# Fitting a nanobody to a Pcc1-like subunit

How do you bind a surface that mixes charged groups with aromatic rings? Covering rings is generally favorable, but covering charges strips away water that the binder must replace with polar partners. The KEOPS complex Pcc1-like subunit from Euryarchaeota poses this problem across a patch of strands and loops. All structures and binding outcomes here are computed, and none is measured.

Target sequence: MIKMDRKIKLKIYTPNKDIVYKALKMEIDSAPYKKTSTIFENNEDFLYLQISSKDLSALRGTFNSYMNWLKVIMENLDE

Starting nanobody: QVQLVESGGGLVQAGGSLKVSCAASGRTFSTYVMAWFRQAPGKEREFVSGINSGGSTGYADSVKGRFTISRDNTKNTVSLQMDSLKPEDTAVYYCAALERGSSIYTKDYLYDYWGQGTQVTVSS

Modelled complex:
Amino acid sequence: MIKMDRKIKLKIYTPNKDIVYKALKMEIDSAPYKKTSTIFENNEDFLYLQISSKDLSALRGTFNSYMNWLKVIMENLDE
Amino acid sequence: QVQLVESGGGLVQAGGSLKVSCAASGRTFSTYVMAWFRQAPGKEREFVSGINSGGSTGYADSVKGRFTISRDNTKNTVSLQMDSLKPEDTAVYYCAALERGSSIYTKDYLYDYWGQGTQVTVSS
Repeated sequence: MIKMDRKIKLKIYTPNKDIVYKALKMEIDSAPYKKTSTIFENNEDFLYLQISSKDLSALRGTFNSYMNWLKVIMENLDE
Repeated sequence: QVQLVESGGGLVQAGGSLKVSCAASGRTFSTYVMAWFRQAPGKEREFVSGINSGGSTGYADSVKGRFTISRDNTKNTVSLQMDSLKPEDTAVYYCAALERGSSIYTKDYLYDYWGQGTQVTVSS
């Protein structure tokens, strides 16, 4: 029986792509989320973030955590 | 929202030629990066060719010199001319679009819109 993950896929467009990548990558790598897996890539045109899980609540929680960190990072760059 | 519809697939003998086309709906086709991917039975979907809004093109090594991608922004179409076809070119060919960006990516999960595919079969 093939088990299928649910996925959230996000492209992040920002003039501060490299700085945002480094900052968010540190948080993703240190995150204790055992029920989710994350792809985070610094592509030429955008940052790509994919979160996968068989557990919908874990998927939502991980996504919300990353978005909170992204908000903090971006607010610090504006001022 | 963009809809992509491929056409032109069929059966062709090895060494032959075939042209597949992709018709796109949408007001901003001219700004998209367009690409062709293919998937043979039992294989992962693979990049074939792409063309950005500026007309720059890219090709997988396995098709360079045999395949030519082109776009027509007045008809909202992208085409793939396939010459010197080999049995290993047999696959479902998919049209894909990247809505925002200028680079031709070889990773399928980076593309935003996909067609349903058209079958190309090359007999020996």

Numbering is sequential along each chain and follows no antibody scheme. Every residue discussed with a number of 50 or below belongs to the target, and the rest belong to the binder.

The starting nanobody engages through its CDR3 loop. L98, R100 and L110 rest against the target's aromatic residues, while S102, S103 and Y105 meet its loop around E44 and D45. K107 and Y109 reach target E41, and D112 pairs with target K11. Each variant is compared with the parent, meaning the best design so far.

## R100Y/S103R/L110Y

The binder bearing R100Y/S103R/L110Y is predicted to outperform the parent. Y100 keeps the packing on target Y13 and adds a backbone hydrogen bond, while R103 turns a hydrogen bond with E44 into a salt bridge. Y110 retains leucine's backbone bond to K11 and its packing on F46 and Y48, but also touches N43 and hydrogen-bonds to E41.

Any of these could help, and this variant cannot separate them. All three substitutions carry forward.

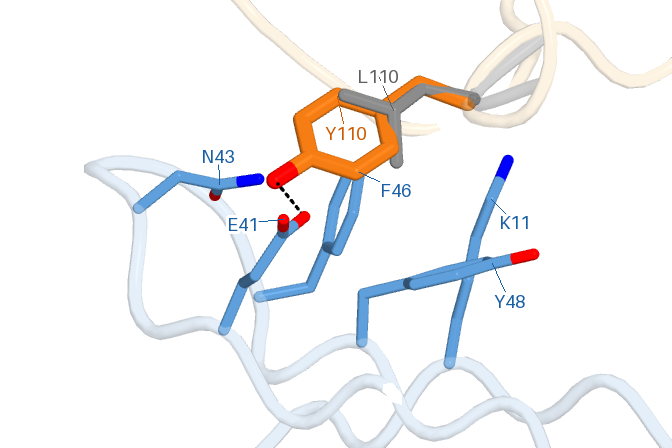
L110Y, with the old side chain gray, the new one orange, and target K11, E41, N43, F46 and Y48 blue. The close-ups each come from a single predicted structure, whose polar contacts are dashed; the text counts only contacts that most of the models share.

## Y110V

Our model suggests that Y110V severely hinders recognition of the target. No reliable pose emerges. Valine is probably too short to span target F46 and Y48, and it has no hydroxyl for E41.

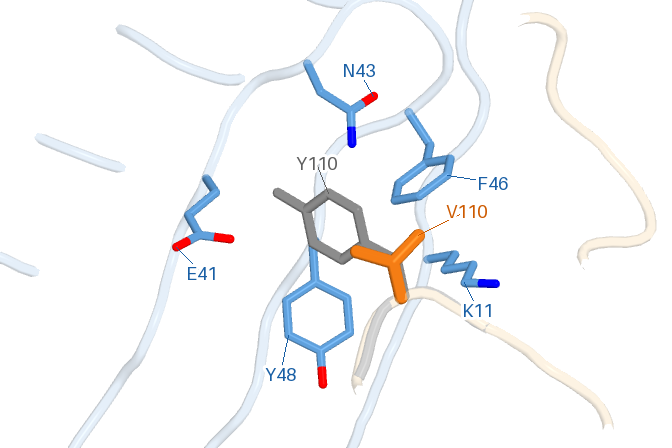
Y110V overlaid on the parent's pose, with target K11, E41, F46 and Y48.

## Y100D/K107R/Y110F

Predicted binding, given Y100D/K107R/Y110F, drops sharply, and the binder cannot be placed with confidence. The substitutions remove the ring on target Y13, reshape a charge facing E41 and delete the hydroxyl bonded to E41. Their separate costs are unclear.

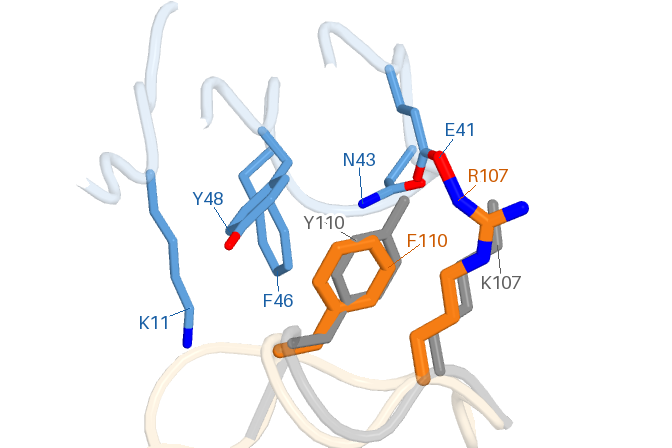
Y110F and K107R near target E41, F46 and Y48.

## G101M

If you make G101M, predicted binding goes down steeply. Glycine only grazes target D45, whereas methionine lies against Y13, D45 and F46. However, binder L98 loses F46 and Y100 loses Y13. The long side chain seems to win its contacts by displacing its neighbors.

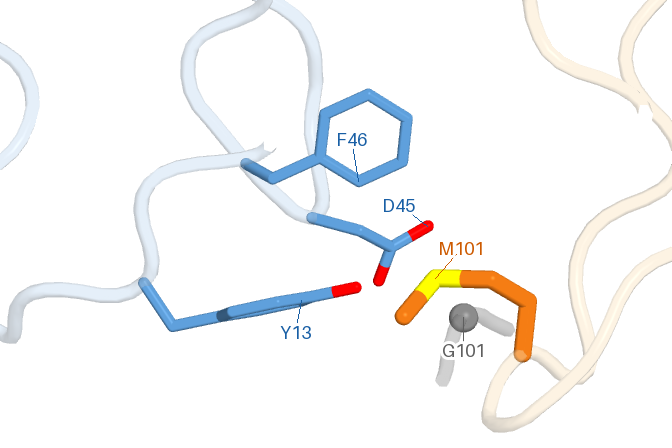
G101M among target Y13, D45 and F46.

## R103S/T106K/Y110T

The binder bearing R103S/T106K/Y110T is predicted to fall far short of the parent. S103 trades the salt bridge to target E44 for a hydrogen bond, and position 106 makes no lasting contact before or after. T110 keeps K11 and F46 but gives up E41, N43 and Y48. Losses at both 103 and 110 may contribute.

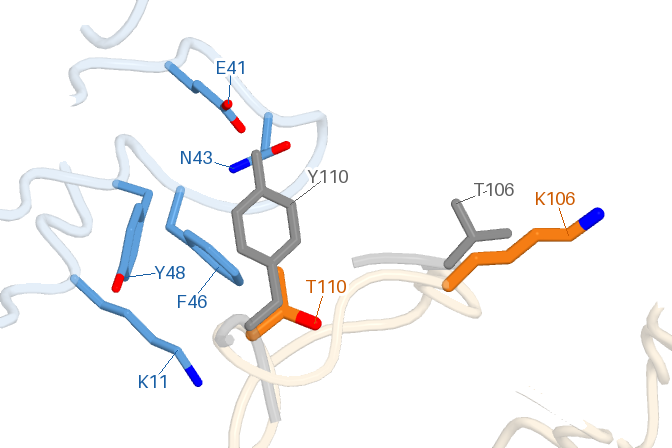
Y110T and T106K with target K11, E41, F46 and Y48.

## G101A

Our model suggests that G101A enhances recognition. Alanine settles against target D45, which glycine hardly reaches, although binder Y100 loses its backbone bond to Y13. A methyl group plausibly fills a small space without methionine's crowding, and it may also stiffen the loop. G101A is carried into the new parent.

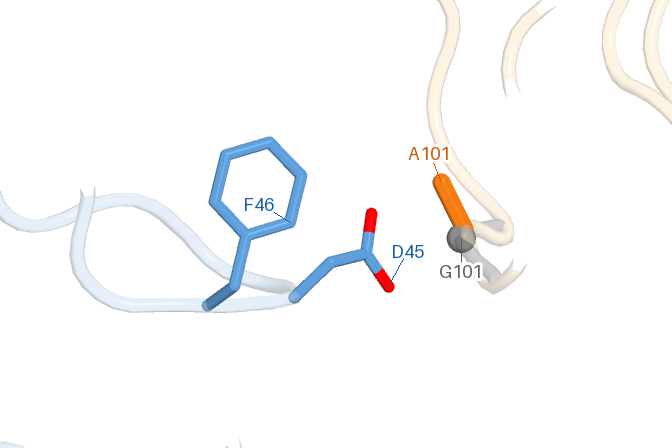
G101A beside target D45 and F46.

## Y110R

Computed binding, given Y110R, plunges, leaving no dependable pose. Arginine could in principle pair with target E41, but its flexible, charged chain is probably a poor replacement for a ring against F46 and Y48.

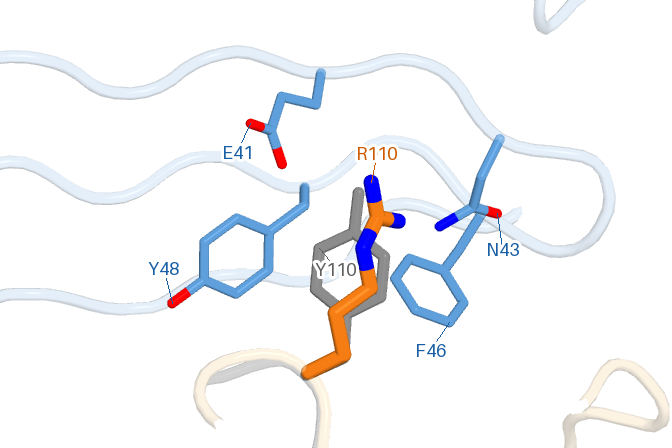
Y110R overlaid on the parent's pose, with target E41, F46 and Y48.

## G58D/Y105R/Y110I

If you make G58D/Y105R/Y110I, expected binding goes far down, and the pose is unresolved. G58, in CDR2, has no stable target contact in the parent. Suspicion therefore falls on losing the tyrosines, which hydrogen-bond to target N43, D45 and E41.

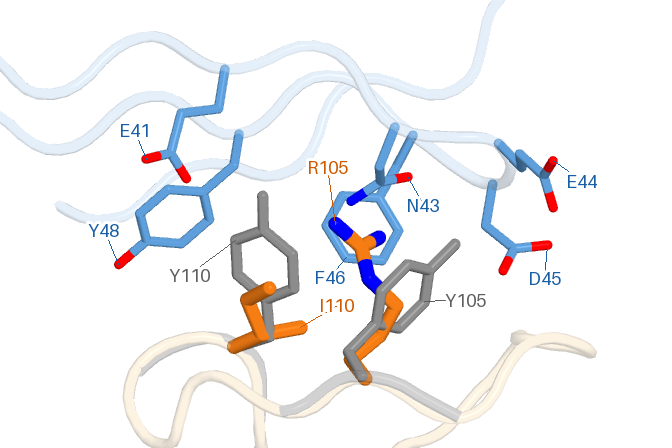
Y110I and Y105R overlaid on the parent's pose, with target E41, N43, D45 and F46.

## Y110S

The binder bearing Y110S is predicted to underperform the parent by a wide margin, with no trustworthy pose. Serine keeps a hydroxyl, but presumably holds it too near the backbone to reach target E41 and leaves F46 and Y48 uncovered.

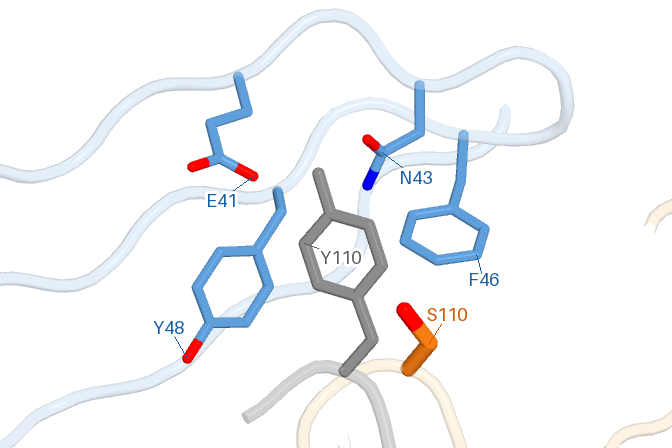
Y110S near target E41, N43, F46 and Y48.

## D112N

Our model suggests that D112N strongly hinders recognition. The salt bridge to target K11 disappears, the binder shifts, and N112 hydrogen-bonds to Q50 instead. Asparagine is close to aspartate in shape, so the negative charge is probably what holds this end of the loop in place.

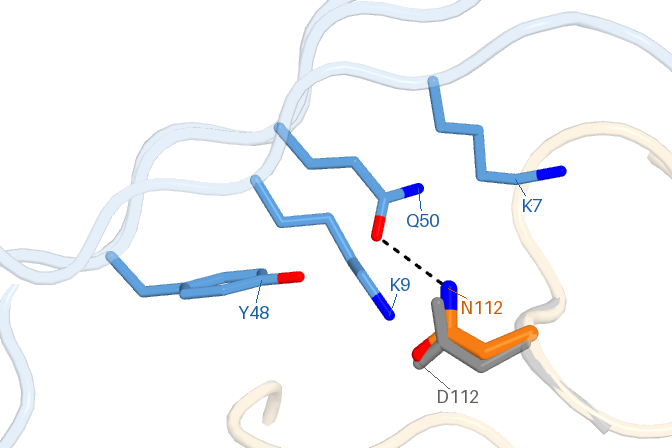
D112N with the parent overlaid on the variant's pose, near target K7, K9, Y48 and Q50.

## Y105Q

Modelled binding, given Y105Q, drops. Tyrosine both packs against and hydrogen-bonds to target N43 and D45, while glutamine merely brushes them. Polarity alone seems insufficient without a rigid ring to position it.

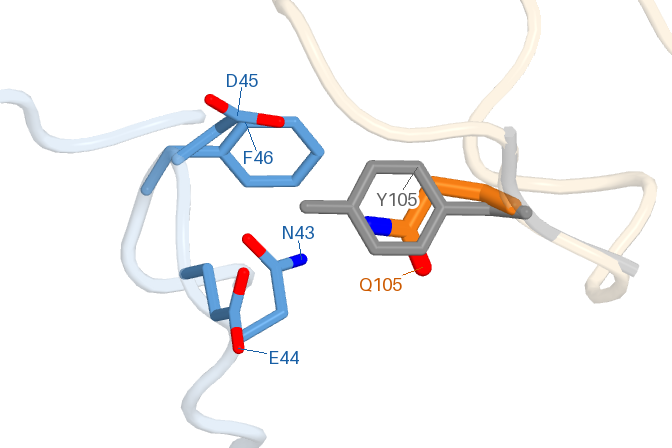
Y105Q beside target N43, E44, D45 and F46.

## Y110L

If you make Y110L, predicted binding goes down sharply. Restoring the starting leucine preserves contact with target K11, F46 and Y48 but forfeits the hydrogen bond to E41. Binder R103 also loses its salt bridge, and Y105 its bond to N43. This isolated reversal suggests that L110Y matters to the first variant's gain.

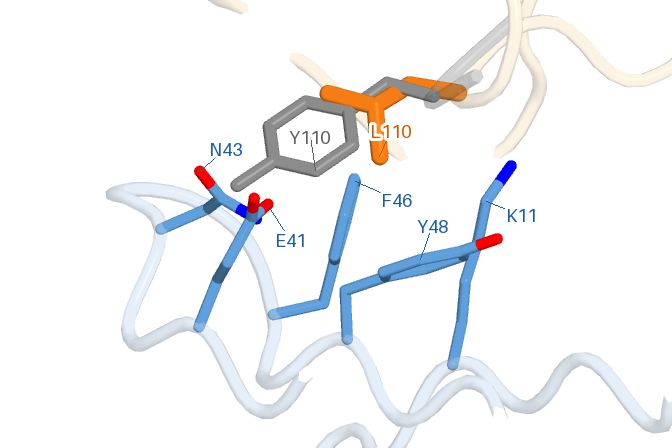
Y110L with target K11, E41, F46 and Y48.

## Y105P/K107R/Y110V

The binder bearing Y105P/K107R/Y110V is expected to fare far worse than the parent, and its placement is uncertain. Y110V is already damaging alone. Proline may add to the cost by removing the ring on target N43 and D45 and constraining the backbone.

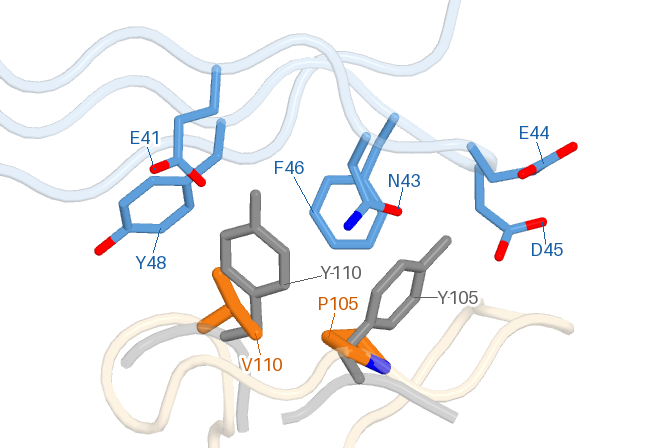
Y110V and Y105P with target E41, N43, D45 and F46.

## Y109R

Our model suggests that Y109R leaves recognition about the same. Arginine still lies against target I39 and Y48, and a salt bridge replaces tyrosine's hydrogen bond to E41. Packing on E41 by binder positions 107 and 109 is lost, so the trade appears even. The parent keeps Y109.

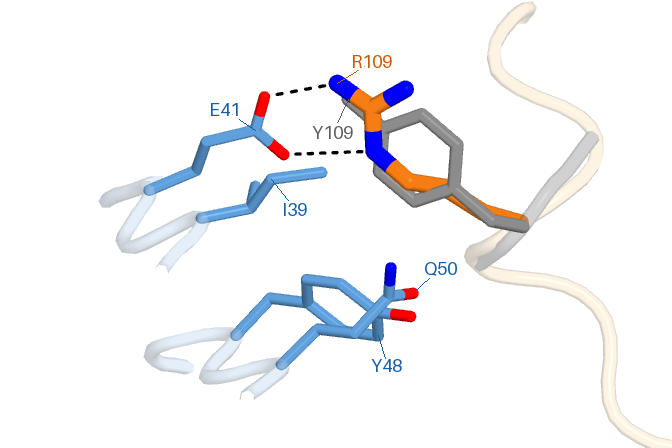
Y109R among target I39, E41, Y48 and Q50.

## Y105L

Predicted binding, given Y105L, falls. Leucine rests on target N43 and F46 but cannot make tyrosine's hydrogen bonds to N43 and D45. Read alongside Y105Q, this suggests that the position needs packing and polarity together.

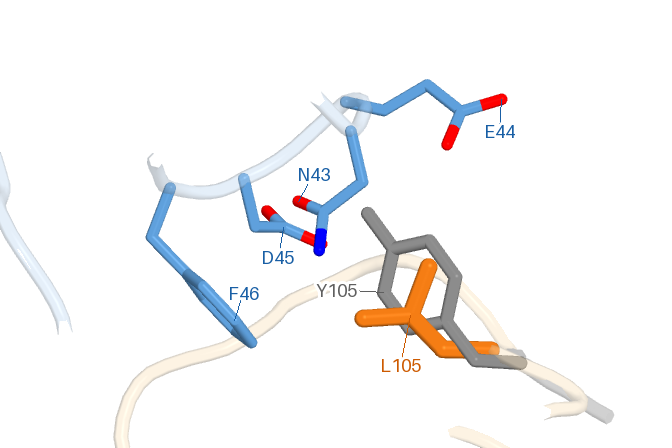
Y105L beside target N43, E44, D45 and F46.

## Y110F

If you make Y110F, computed binding goes down steeply. Phenylalanine still covers target F46 and Y48 and keeps the backbone bond to K11. The hydrogen bond to E41 is gone, however, and binder Y109 stops packing on that glutamate. Only the hydroxyl has been removed, making this the cleanest evidence for its importance.

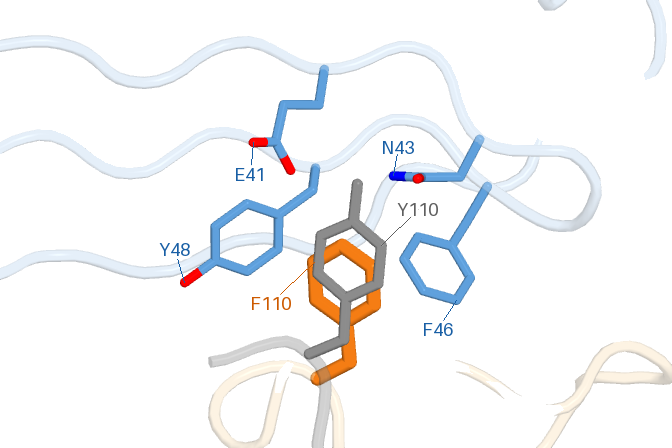
Y110F near target E41, N43, F46 and Y48.

## A101G/K107R/Y110I

The binder bearing A101G/K107R/Y110I is predicted to trail the parent badly, with no credible pose. It lacks both the methyl against target D45 and the tyrosine linking E41 to the aromatic patch. Those losses could suffice, whatever K107R does.

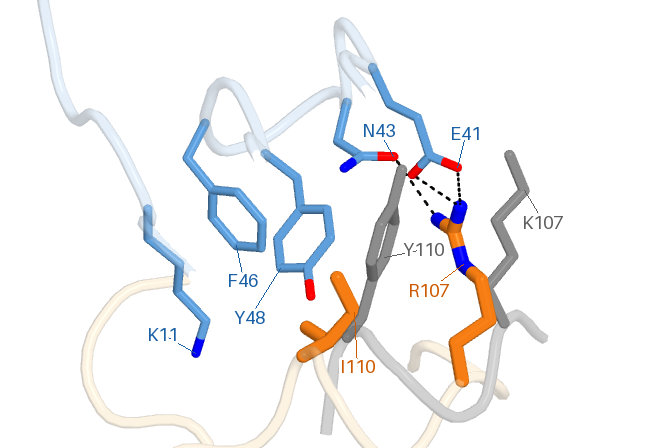
Y110I and K107R with target K11, E41, F46 and Y48.

## Y105P/K107R/Y110L

Our model suggests that Y105P/K107R/Y110L greatly hinders recognition. No pose is firm enough to read contacts from. Y110L alone carries a large penalty, so the result says little about its companions.

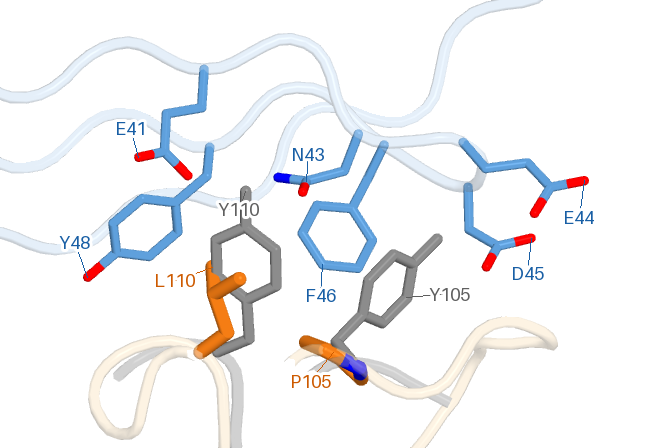
Y110L and Y105P with target E41, N43, D45 and F46.

## E99L/S102Y/K107Y

Expected binding, given E99L/S102Y/K107Y, drops. Position 99 only skims target Y13 either way. Y102 keeps the backbone bond to D45 but loses serine's side-chain bond, and Y107 gives up the salt bridge to E41. New hydrogen bonds from binder Y100 to Y13 and Y110 to N43 apparently do not compensate.

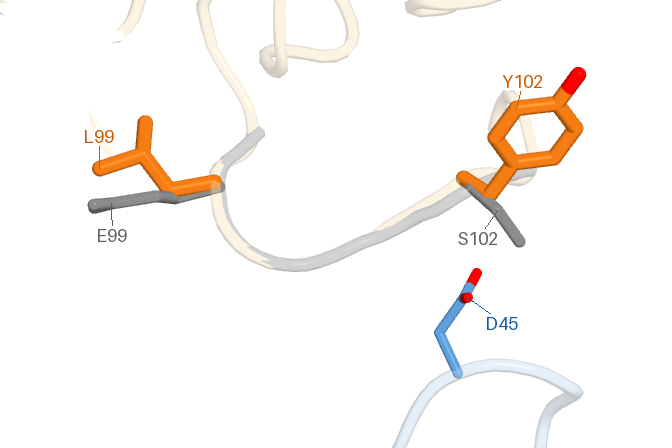
S102Y and E99L with target D45.

## The resulting design

The best design by prediction carries R100Y/G101A/S103R/L110Y. It is computed to bind better than the starting nanobody, with a confidently modelled interface.

Final sequence: QVQLVESGGGLVQAGGSLKVSCAASGRTFSTYVMAWFRQAPGKEREFVSGINSGGSTGYADSVKGRFTISRDNTKNTVSLQMDSLKPEDTAVYYCAALEYASRIYTKDYYYDYWGQGTQVTVSS

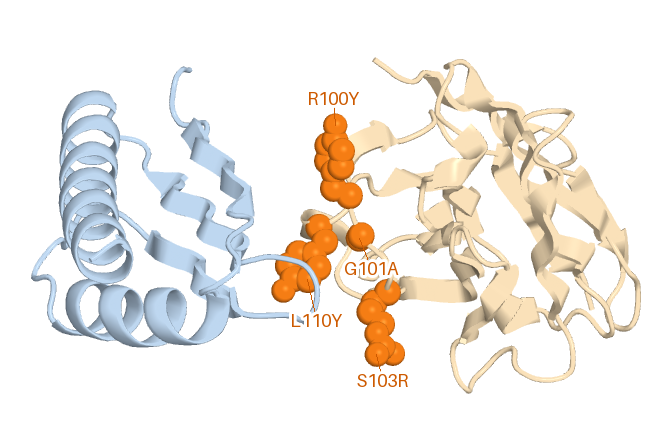
The whole complex, with the target pale blue, the binder pale orange and side chains that differ from the start as orange spheres.

## What this target wants

The predictions favor CDR3 side chains that cover the surface while satisfying its polar groups. The clearest case is binder Y110, whose ring lies on target F46 and Y48 while its hydroxyl reaches E41. Y105 does similar double duty at target N43 and D45. Position 112 favors a negative charge opposite K11, and position 101 a small methyl against D45.

Position 109 accepts either tyrosine or arginine, both of which pack and engage E41. Y100 on target Y13, S102 on D45, R103 on E44 and K107 on E41 are reasonable to keep, although none is tested alone.

The predictions argue against a long side chain at 101, a neutral amide at 112, and replacements at 105 or 110 that keep only part of tyrosine's chemistry.